How does a small protein grip a surface where alanines and leucines lie among charged side chains and exposed loop backbone? Covering nonpolar groups is generally favorable, but each polar group buried along with them gives up water and needs a new partner. This is the problem posed by a largely helical site on a short-chain dehydrogenase from Alphaproteobacteria.

Target sequence: MKTALLLGTTGMLNAAVAHATARVKKAVVVSRNADRFSFGNDLLDVKLTRVAADYDDTAALLAALECHAPFDLALTWIHPRAELLRAALDALVAPGGLLVEVMGSRSILTGPKGEPSIAALRGEALAHQTGFAYAQVVLGFVREGETSRWLNHEEISAAAIAQMEMPLARRIAGTLEPWDERPR

Starting minibinder, 68 residues: MKLRPNREPTRAEIAFLYNLVRGIKELVKELPGFSDGDILEEIMSRKGLDPDDELLRRVIMFLVRRLR

Predicted starting complex, target first:
């Protein structure tokens, strides 16, 4: 793989970001504070291109990414409000590439009239495309006896790494059941 | 279409955006002799989009160039 896009994934997905960067020649990291991002590892850091995000201006962000596209690997965790950006990502992924999309647990909720979940809508939109592989990570939670906690950073990254190693349409990190026991 | 910073998009808005991307892919294949600007205006018309939505126009133009 030549080039990776790492969008919205620094911090909680650092191990997955390092894994992706190790697999490519160039890694484009997008975050609000991208200029401060480092692995603390010169072998990985040398591969970085840092792009500062302005998620309020999708067109400007796409323009900043254009000269680095196409991406053989994209690892993304896009804020729900940036749906135009999410929809445009299809145009940035290389033929034969892989898009791994991380989504919050609410992405699997059906609508009140039985409408498809957001995860299902995205999956259906991409099911007819044969240009690249699409793999979802839906973030659940962890049951500990009678209580629950959110996933830690390592658990989140492990699910994303699994998708990069062996893509499936969807992986659940942790559990989504019982839904009413999700952490506060 | 314009996503609000403090509101999640509706399922209809999400479906619309994915249909828009698919429509652009189809149109660049149907109209290979058309300029990028002509394809932009055709998709804006077919999808009933606000012709003054400059953000959406810029993103569609990006998609037209990339999806050729």
């Amino acid at each position: 793989m030549k080039t990776a896009l790492l969008l919205g994934t620094t911090g909680m997905l650092n191990a997955a970001v390092a894994h992706a960067t190790a697999r490519v020649k160039k890694a484009v990291v997008v975050s609000r504070n991208a200029d401060r991002f480092s692995f603390g590892n010169d072998l990985l850091d040398v591969k970085l291109t840092r792009v500062a995000a302005d998620y309020d201006d999708t067109a400007a962000l796409l323009a900043a990414l254009e000269c680095h596209a196409p991406f053989d690997l994209a690892l993304t965790w896009i804020h729900p409000r940036a749906e135009l950006l999410r929809a445009a990502l299809d145009a940035l992924v290389a033929p034969g590439g892989l898009l791994v999309e991380v989504m919050g647990s609410r992405s699997i909720l059906t609508g009140p009239k039985g409408e498809p979940s957001i995860a299902a809508l995205r999956g259906e939109a991409l099911a007819h495309q044969t240009g690249f592989a699409y793999a979802q990570v839906v973030l659940g939670f962890v049951r500990e006896g009678e209580t629950s906690r959110w996933l830690n950073h390592e658990e989140i990254s492990a699910a994303a790494i699994a998708q990069m190693e062996m893509p499936l349409a969807r992986r659940i990190a942790g559990t989504l059941e019982p839904w009413d026991e999700r952490p506060r | 279409m314009k996503l609000r910073p403090n509101r999640e998009p509706t399922r209809a808005e999400i479906a619309f955006l994915y249909n828009l991307v698919r429509g652009i892919k189809e149109l660049v294949k149907e109209l290979p002799g058309f300029s990028d600007g002509d394809i932009l205006e055709e998709i804006m018309s077919r999808k009933g989009l606000d012709p003054d939505d400059e953000l959406l126009r810029r993103v569609i133009m990006f998609l037209v160039r990339r999806l050729r």

All structures and effects on binding described here are computed, not measured. Each design edits the baseline, the best binder so far.

Binder Tyr18, in helix 1, hydrogen-bonds to target Glu83 and Arg122 and rests against Ala87 and Ala125. What does Y18E do?

Prediction: The edit is predicted to be very harmful. No reliable bound arrangement emerges, so there are no new contacts to inspect. Removing the ring and bringing a negative charge near target Glu83 probably both contribute. Tyr18 stays.

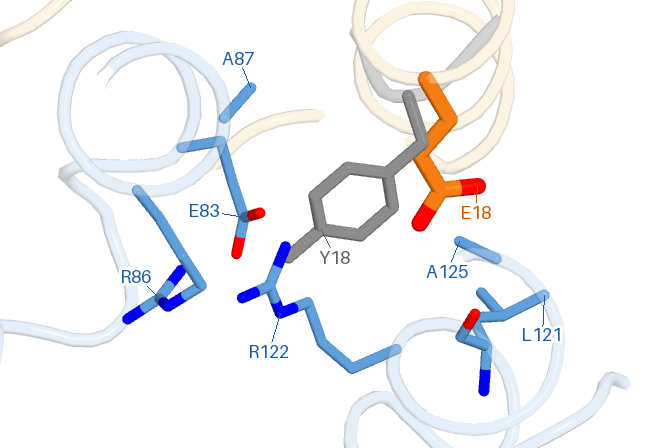
Y18E among target Glu83, Ala87, Arg122 and Ala125, with the old side chain gray, the new one orange and target residues blue. Each close-up shows one of several predicted models, with close polar atoms joined by dashes; a bond that most other predictions lack is treated as absent in the text.

Binder Arg11, also in helix 1, hydrogen-bonds to the backbone of target Leu109 and Pro116 and touches Leu121. How does R11W fare?

Prediction: It comes out behind in the prediction and is dropped. Tryptophan keeps the Pro116 bond and lies along target Thr110, Gly111, Pro112 and Glu115, but gives up Leu109 and Leu121; binder Leu67 also leaves target Ala91. A rigid, bulky ring may suit this loop poorly.

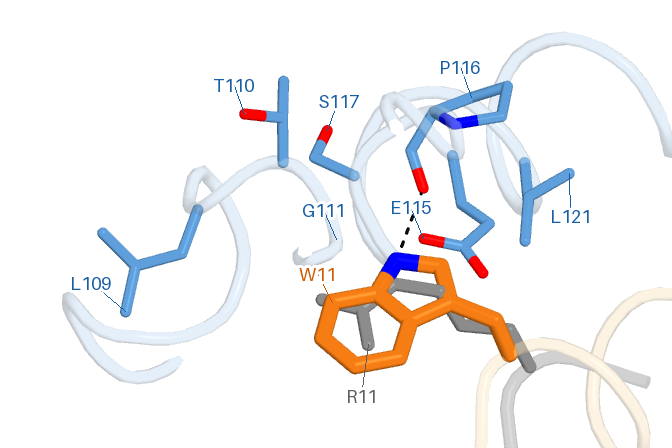
R11W beside target Leu109, Thr110, Gly111, Glu115 and Pro116.

What if the same arginine, with its links to target Leu109, Pro116 and Leu121, undergoes R11T?

Prediction: The edit is predicted to be harmless, though without a gain Arg11 stays. Threonine touches only target Glu115, and binder Leu67 again leaves target Ala91. Arginine's hydrogen bonds therefore seem dispensable, at least with this replacement.

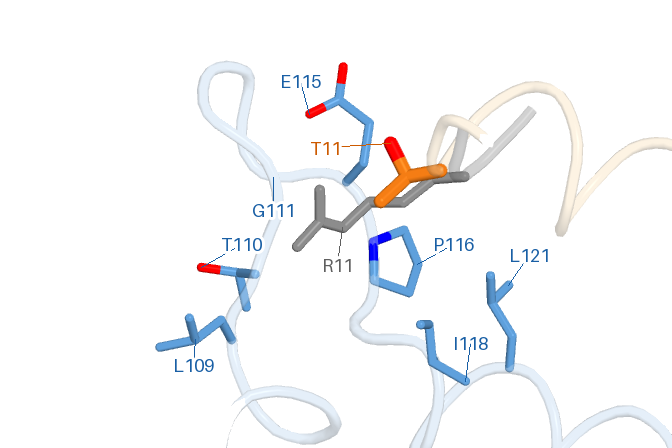
R11T beside target Leu109, Glu115, Pro116 and Leu121.

Binder Phe62, in helix 3, sits against target Leu62, Glu66 and Leu92. What follows from F62W?

Prediction: The modelled interface improves greatly, and F62W enters the baseline. Tryptophan keeps those neighbors, reaches target Ala91 and hydrogen-bonds to Glu66. Its indole offers a broad face to the leucines and an NH to the carboxylate, a likely match for this mixed patch. That apparently outweighs losses elsewhere, including the salt bridge from binder Arg65 to the same glutamate.

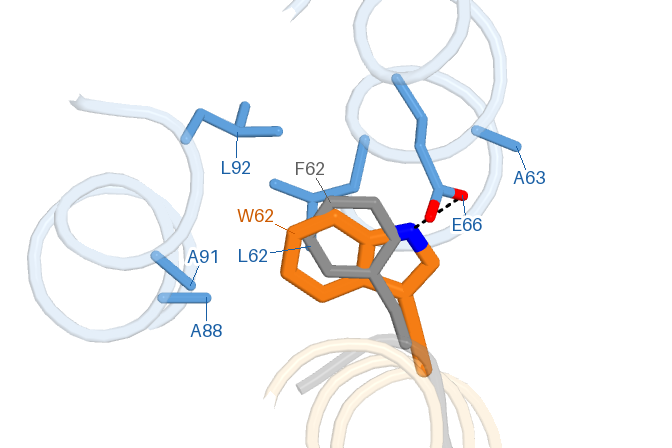
F62W with target Leu62, Glu66, Ala91 and Leu92.

A turn away, binder Val59 nestles among target Thr58, Ala59, Leu62 and Leu84. What is the effect of V59N?

Prediction: It is predicted to destabilize the complex severely, so valine remains. Asparagine touches only target Leu84, which binder Leu55 no longer reaches. An amide is probably costly to strip of water in such nonpolar surroundings.

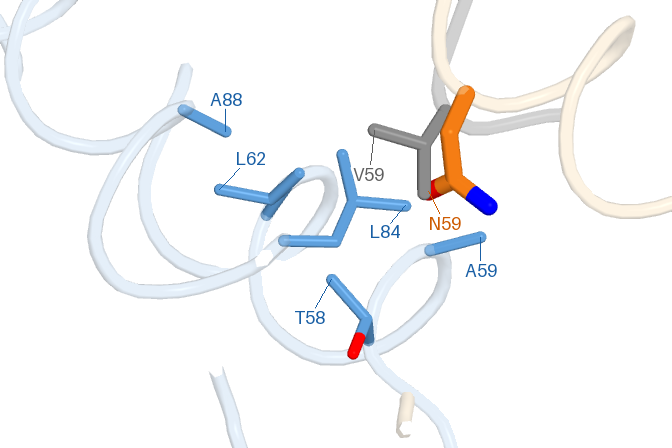
V59N among target Thr58, Ala59, Leu62 and Leu84.

Binder Asp38, in helix 2, makes no lasting contact with the target. Does D38E matter?

Prediction: The design underperforms in silico and is set aside. Glutamate finds no steady partner either, while binder Arg66 loses touch with target Ala91. The contacts at position 38 do not explain the result.

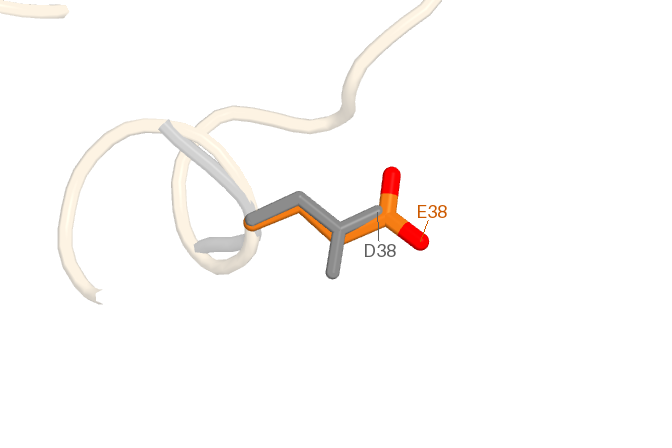
D38E, with no target residue near enough to draw.

In the current baseline, binder Arg11 bonds to the backbone of target Leu109 and Pro116 and touches Gly111 and Leu121. What does R11S bring?

Prediction: The modelled interface deteriorates, and Arg11 is retained. Serine preserves only the Pro116 bond. Since threonine is tolerated and tryptophan is not, some nonpolar surface without a bulky ring may help, although those designs start from an earlier baseline.

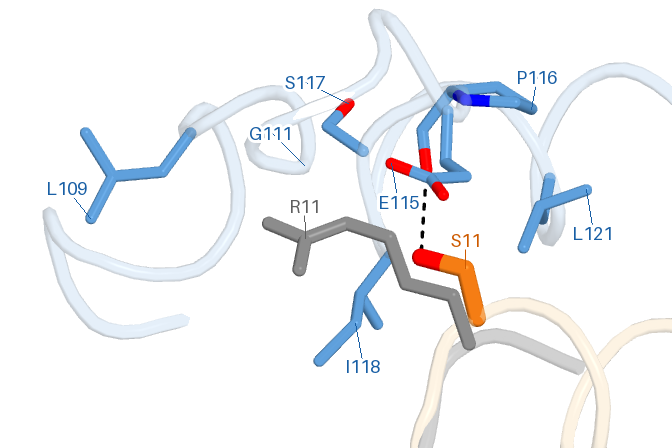
R11S near target Leu109, Gly111, Pro116 and Leu121.

Binder Leu63, in helix 3, leans on target Ala88. How does L63E compare?

Prediction: It comes out far behind in the prediction, with no dependable placement of the binder, and leucine stays. Alanine's methyl group offers nothing to a carboxylate, so burying a charge is the likely penalty.

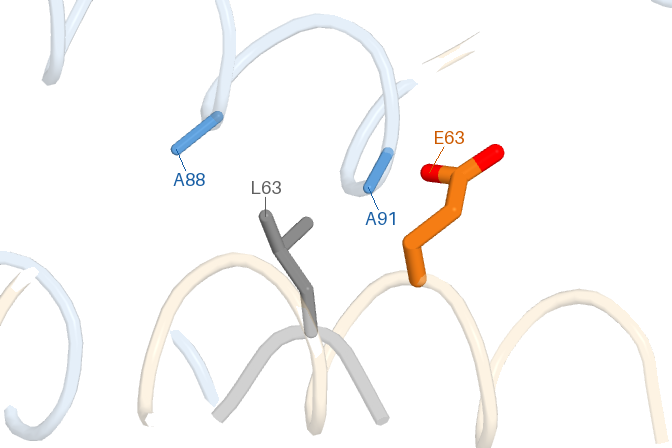
L63E opposite target Ala88 and Ala91.

Binder Pro5, in the loop before helix 1, only grazes target Arg81. What happens with P5Y?

Prediction: The edit is predicted to be helpful and joins F62W in the baseline. Tyrosine settles against target Leu84, plausibly covering more of its nonpolar surface. Helix 1 contacts also shift and may contribute: binder Arg11, for example, gains target Glu115 and Ile118 while losing Gly111.

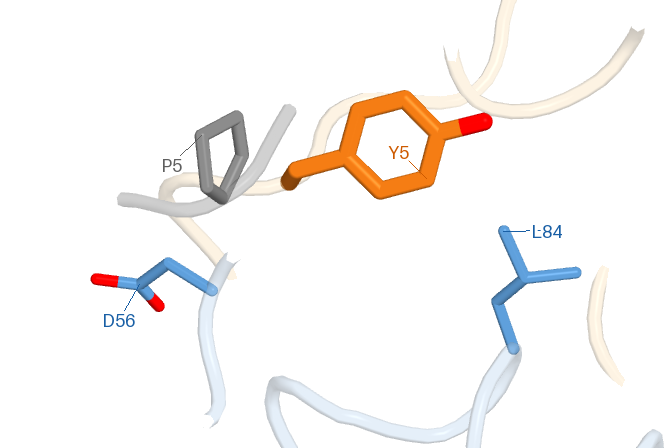
P5Y with target Asp56 and Leu84.

Next along the loop, binder Asn6 makes a backbone hydrogen bond to target Arg81. What does N6G change?

Prediction: It is predicted to destabilize the complex and is not kept. The backbone bond survives, but binder Arg22 parts from target His128. Glycine may loosen the loop, making its bound shape costlier to adopt.

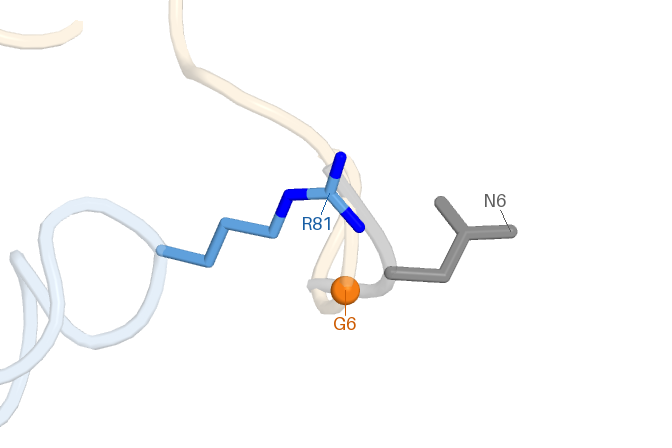
N6G beside target Arg81.

Binder Leu55, in helix 3, touches target Thr58 and Leu84. How does L55Y turn out?

Prediction: This design underperforms in silico, leaving Leu55 in place. Tyrosine keeps both neighbors, reaches target Asp57 and hydrogen-bonds to Thr58 and the Asp56 backbone. Among other shifts, however, binder Tyr5 loses target Leu84. The new bonds may not repay that loss and the cost of displacing water.

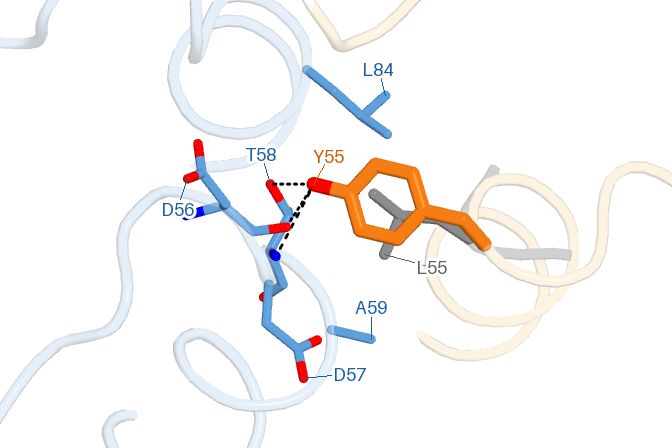
L55Y with target Asp56, Asp57, Thr58 and Leu84.

Binder Pro9, just before helix 1, rests on target Glu83. What comes of P9Y?

Prediction: The design comes out about level in the prediction, so proline stays. Tyrosine merely brushes target Glu83 and Leu84. Binder Tyr5 and Glu8 lose contacts while Ile14, Ala15 and Asn19 gain them, perhaps an even trade between loop and helix.

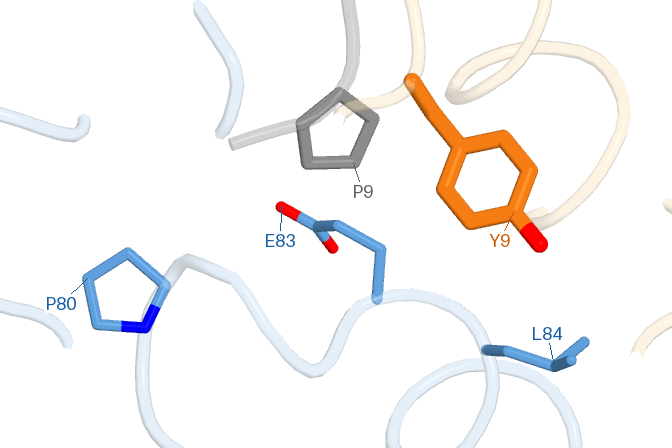
P9Y near target Pro80, Glu83 and Leu84.

Binder Leu17, in helix 1, lies against target Glu83 and Leu84. What does L17I do?

Prediction: The modelled interface is about as good as before, and the baseline stands. Isoleucine meets the same target residues, with some reshuffling around binder Arg11, Ile14 and Tyr18. Similar size and hydrophobicity seem to matter more here than branching.

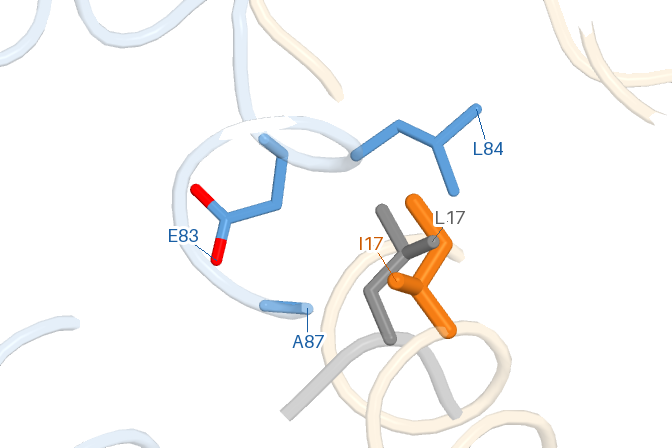
L17I against target Glu83, Leu84 and Ala87.

Binder Val59 still contacts target Thr58, Ala59, Leu62 and Leu84. How does V59M fare?

Prediction: The edit is predicted to be harmful and is discarded. Methionine retains all but Ala59, while binder Leu55 loses target Thr58 and contacts along the binder's opening loop rearrange. The longer chain probably has suitable chemistry but an awkward fit, consistent with a milder penalty than asparagine's.

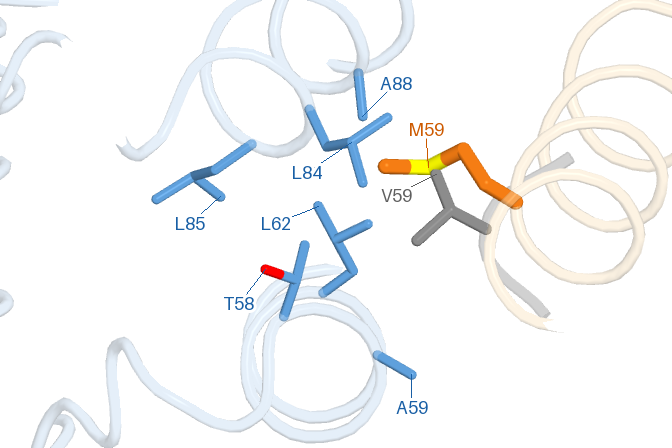
V59M among target Thr58, Ala59, Leu62 and Leu84.

What about V59S, at that same valine between target Thr58, Ala59, Leu62 and Leu84?

Prediction: The modelled interface deteriorates sharply, and valine again remains. Serine reaches only target Leu84, from which binder Tyr5 slips away. Together, the replacements suggest that this position needs a compact nonpolar group, with polarity costlier than extra length.

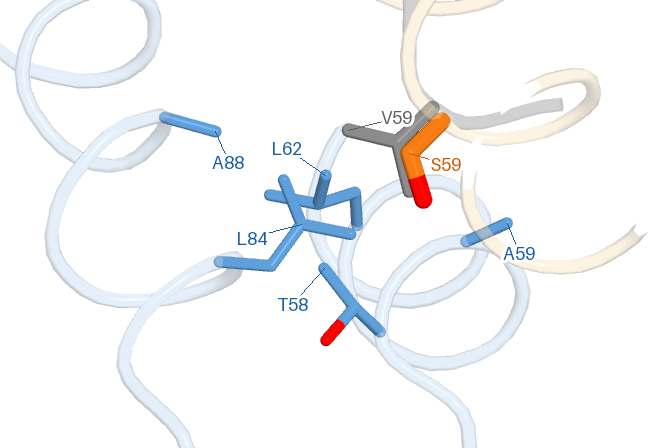
V59S among target Thr58, Ala59, Leu62 and Leu84.

With binder Leu55 resting against target Thr58 and Leu84, what follows from L55M?

Prediction: It performs about equally in silico and is not adopted. Methionine keeps target Thr58 and trades Leu84 for Asp57 and Ala59, while binder Arg66 gains a salt bridge to target Glu66. A flexible nonpolar chain seems easier to accommodate here than tyrosine's ring.

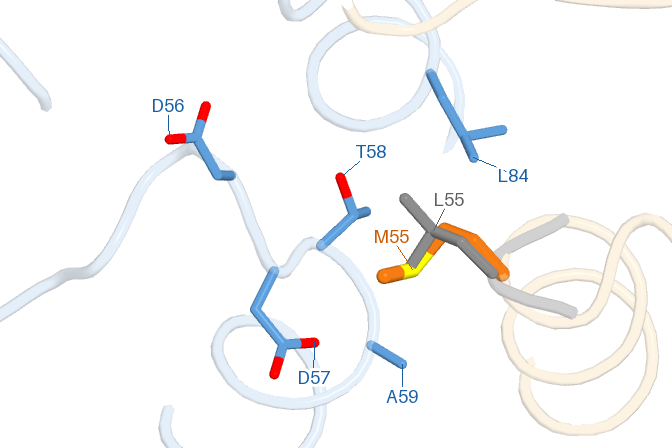
L55M with target Asp57, Thr58, Ala59 and Leu84.

The best design overall carries P5Y/F62W. It far outperforms the starting binder in silico, and its interface is modelled with confidence.

Final sequence: MKLRYNREPTRAEIAFLYNLVRGIKELVKELPGFSDGDILEEIMSRKGLDPDDELLRRVIMWLVRRLR

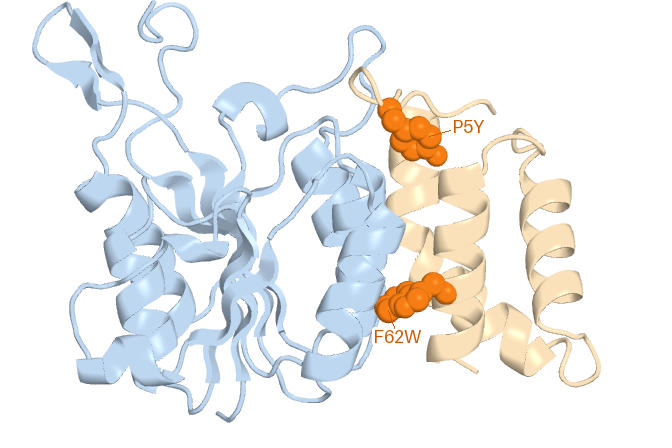
The final complex, with the target pale blue, the binder pale orange and the P5Y/F62W side chains as orange spheres.

The predictions favor a binder that covers the target's nonpolar patch around Leu62, Leu84, Ala88 and Leu92 while pairing with nearby polar groups. On binder helix 3, that means compact valine at 59, leucine at 63, leucine or methionine at 55, and tryptophan at 62, which both covers leucines and bonds to target Glu66. On helix 1, they favor Tyr18 facing target Glu83, leucine or isoleucine at 17, and arginine at 11, where threonine is also tolerated in the starting design. In the opening loop, they favor Tyr5 against target Leu84 and asparagine over glycine at 6.

The predicted choices to avoid most are glutamate at binder positions 18 and 63 and small polar side chains at 59. Lesser penalties attend methionine at 59, tryptophan or serine at 11, glutamate at 38, and tyrosine at 55, despite the hydrogen bonds it adds.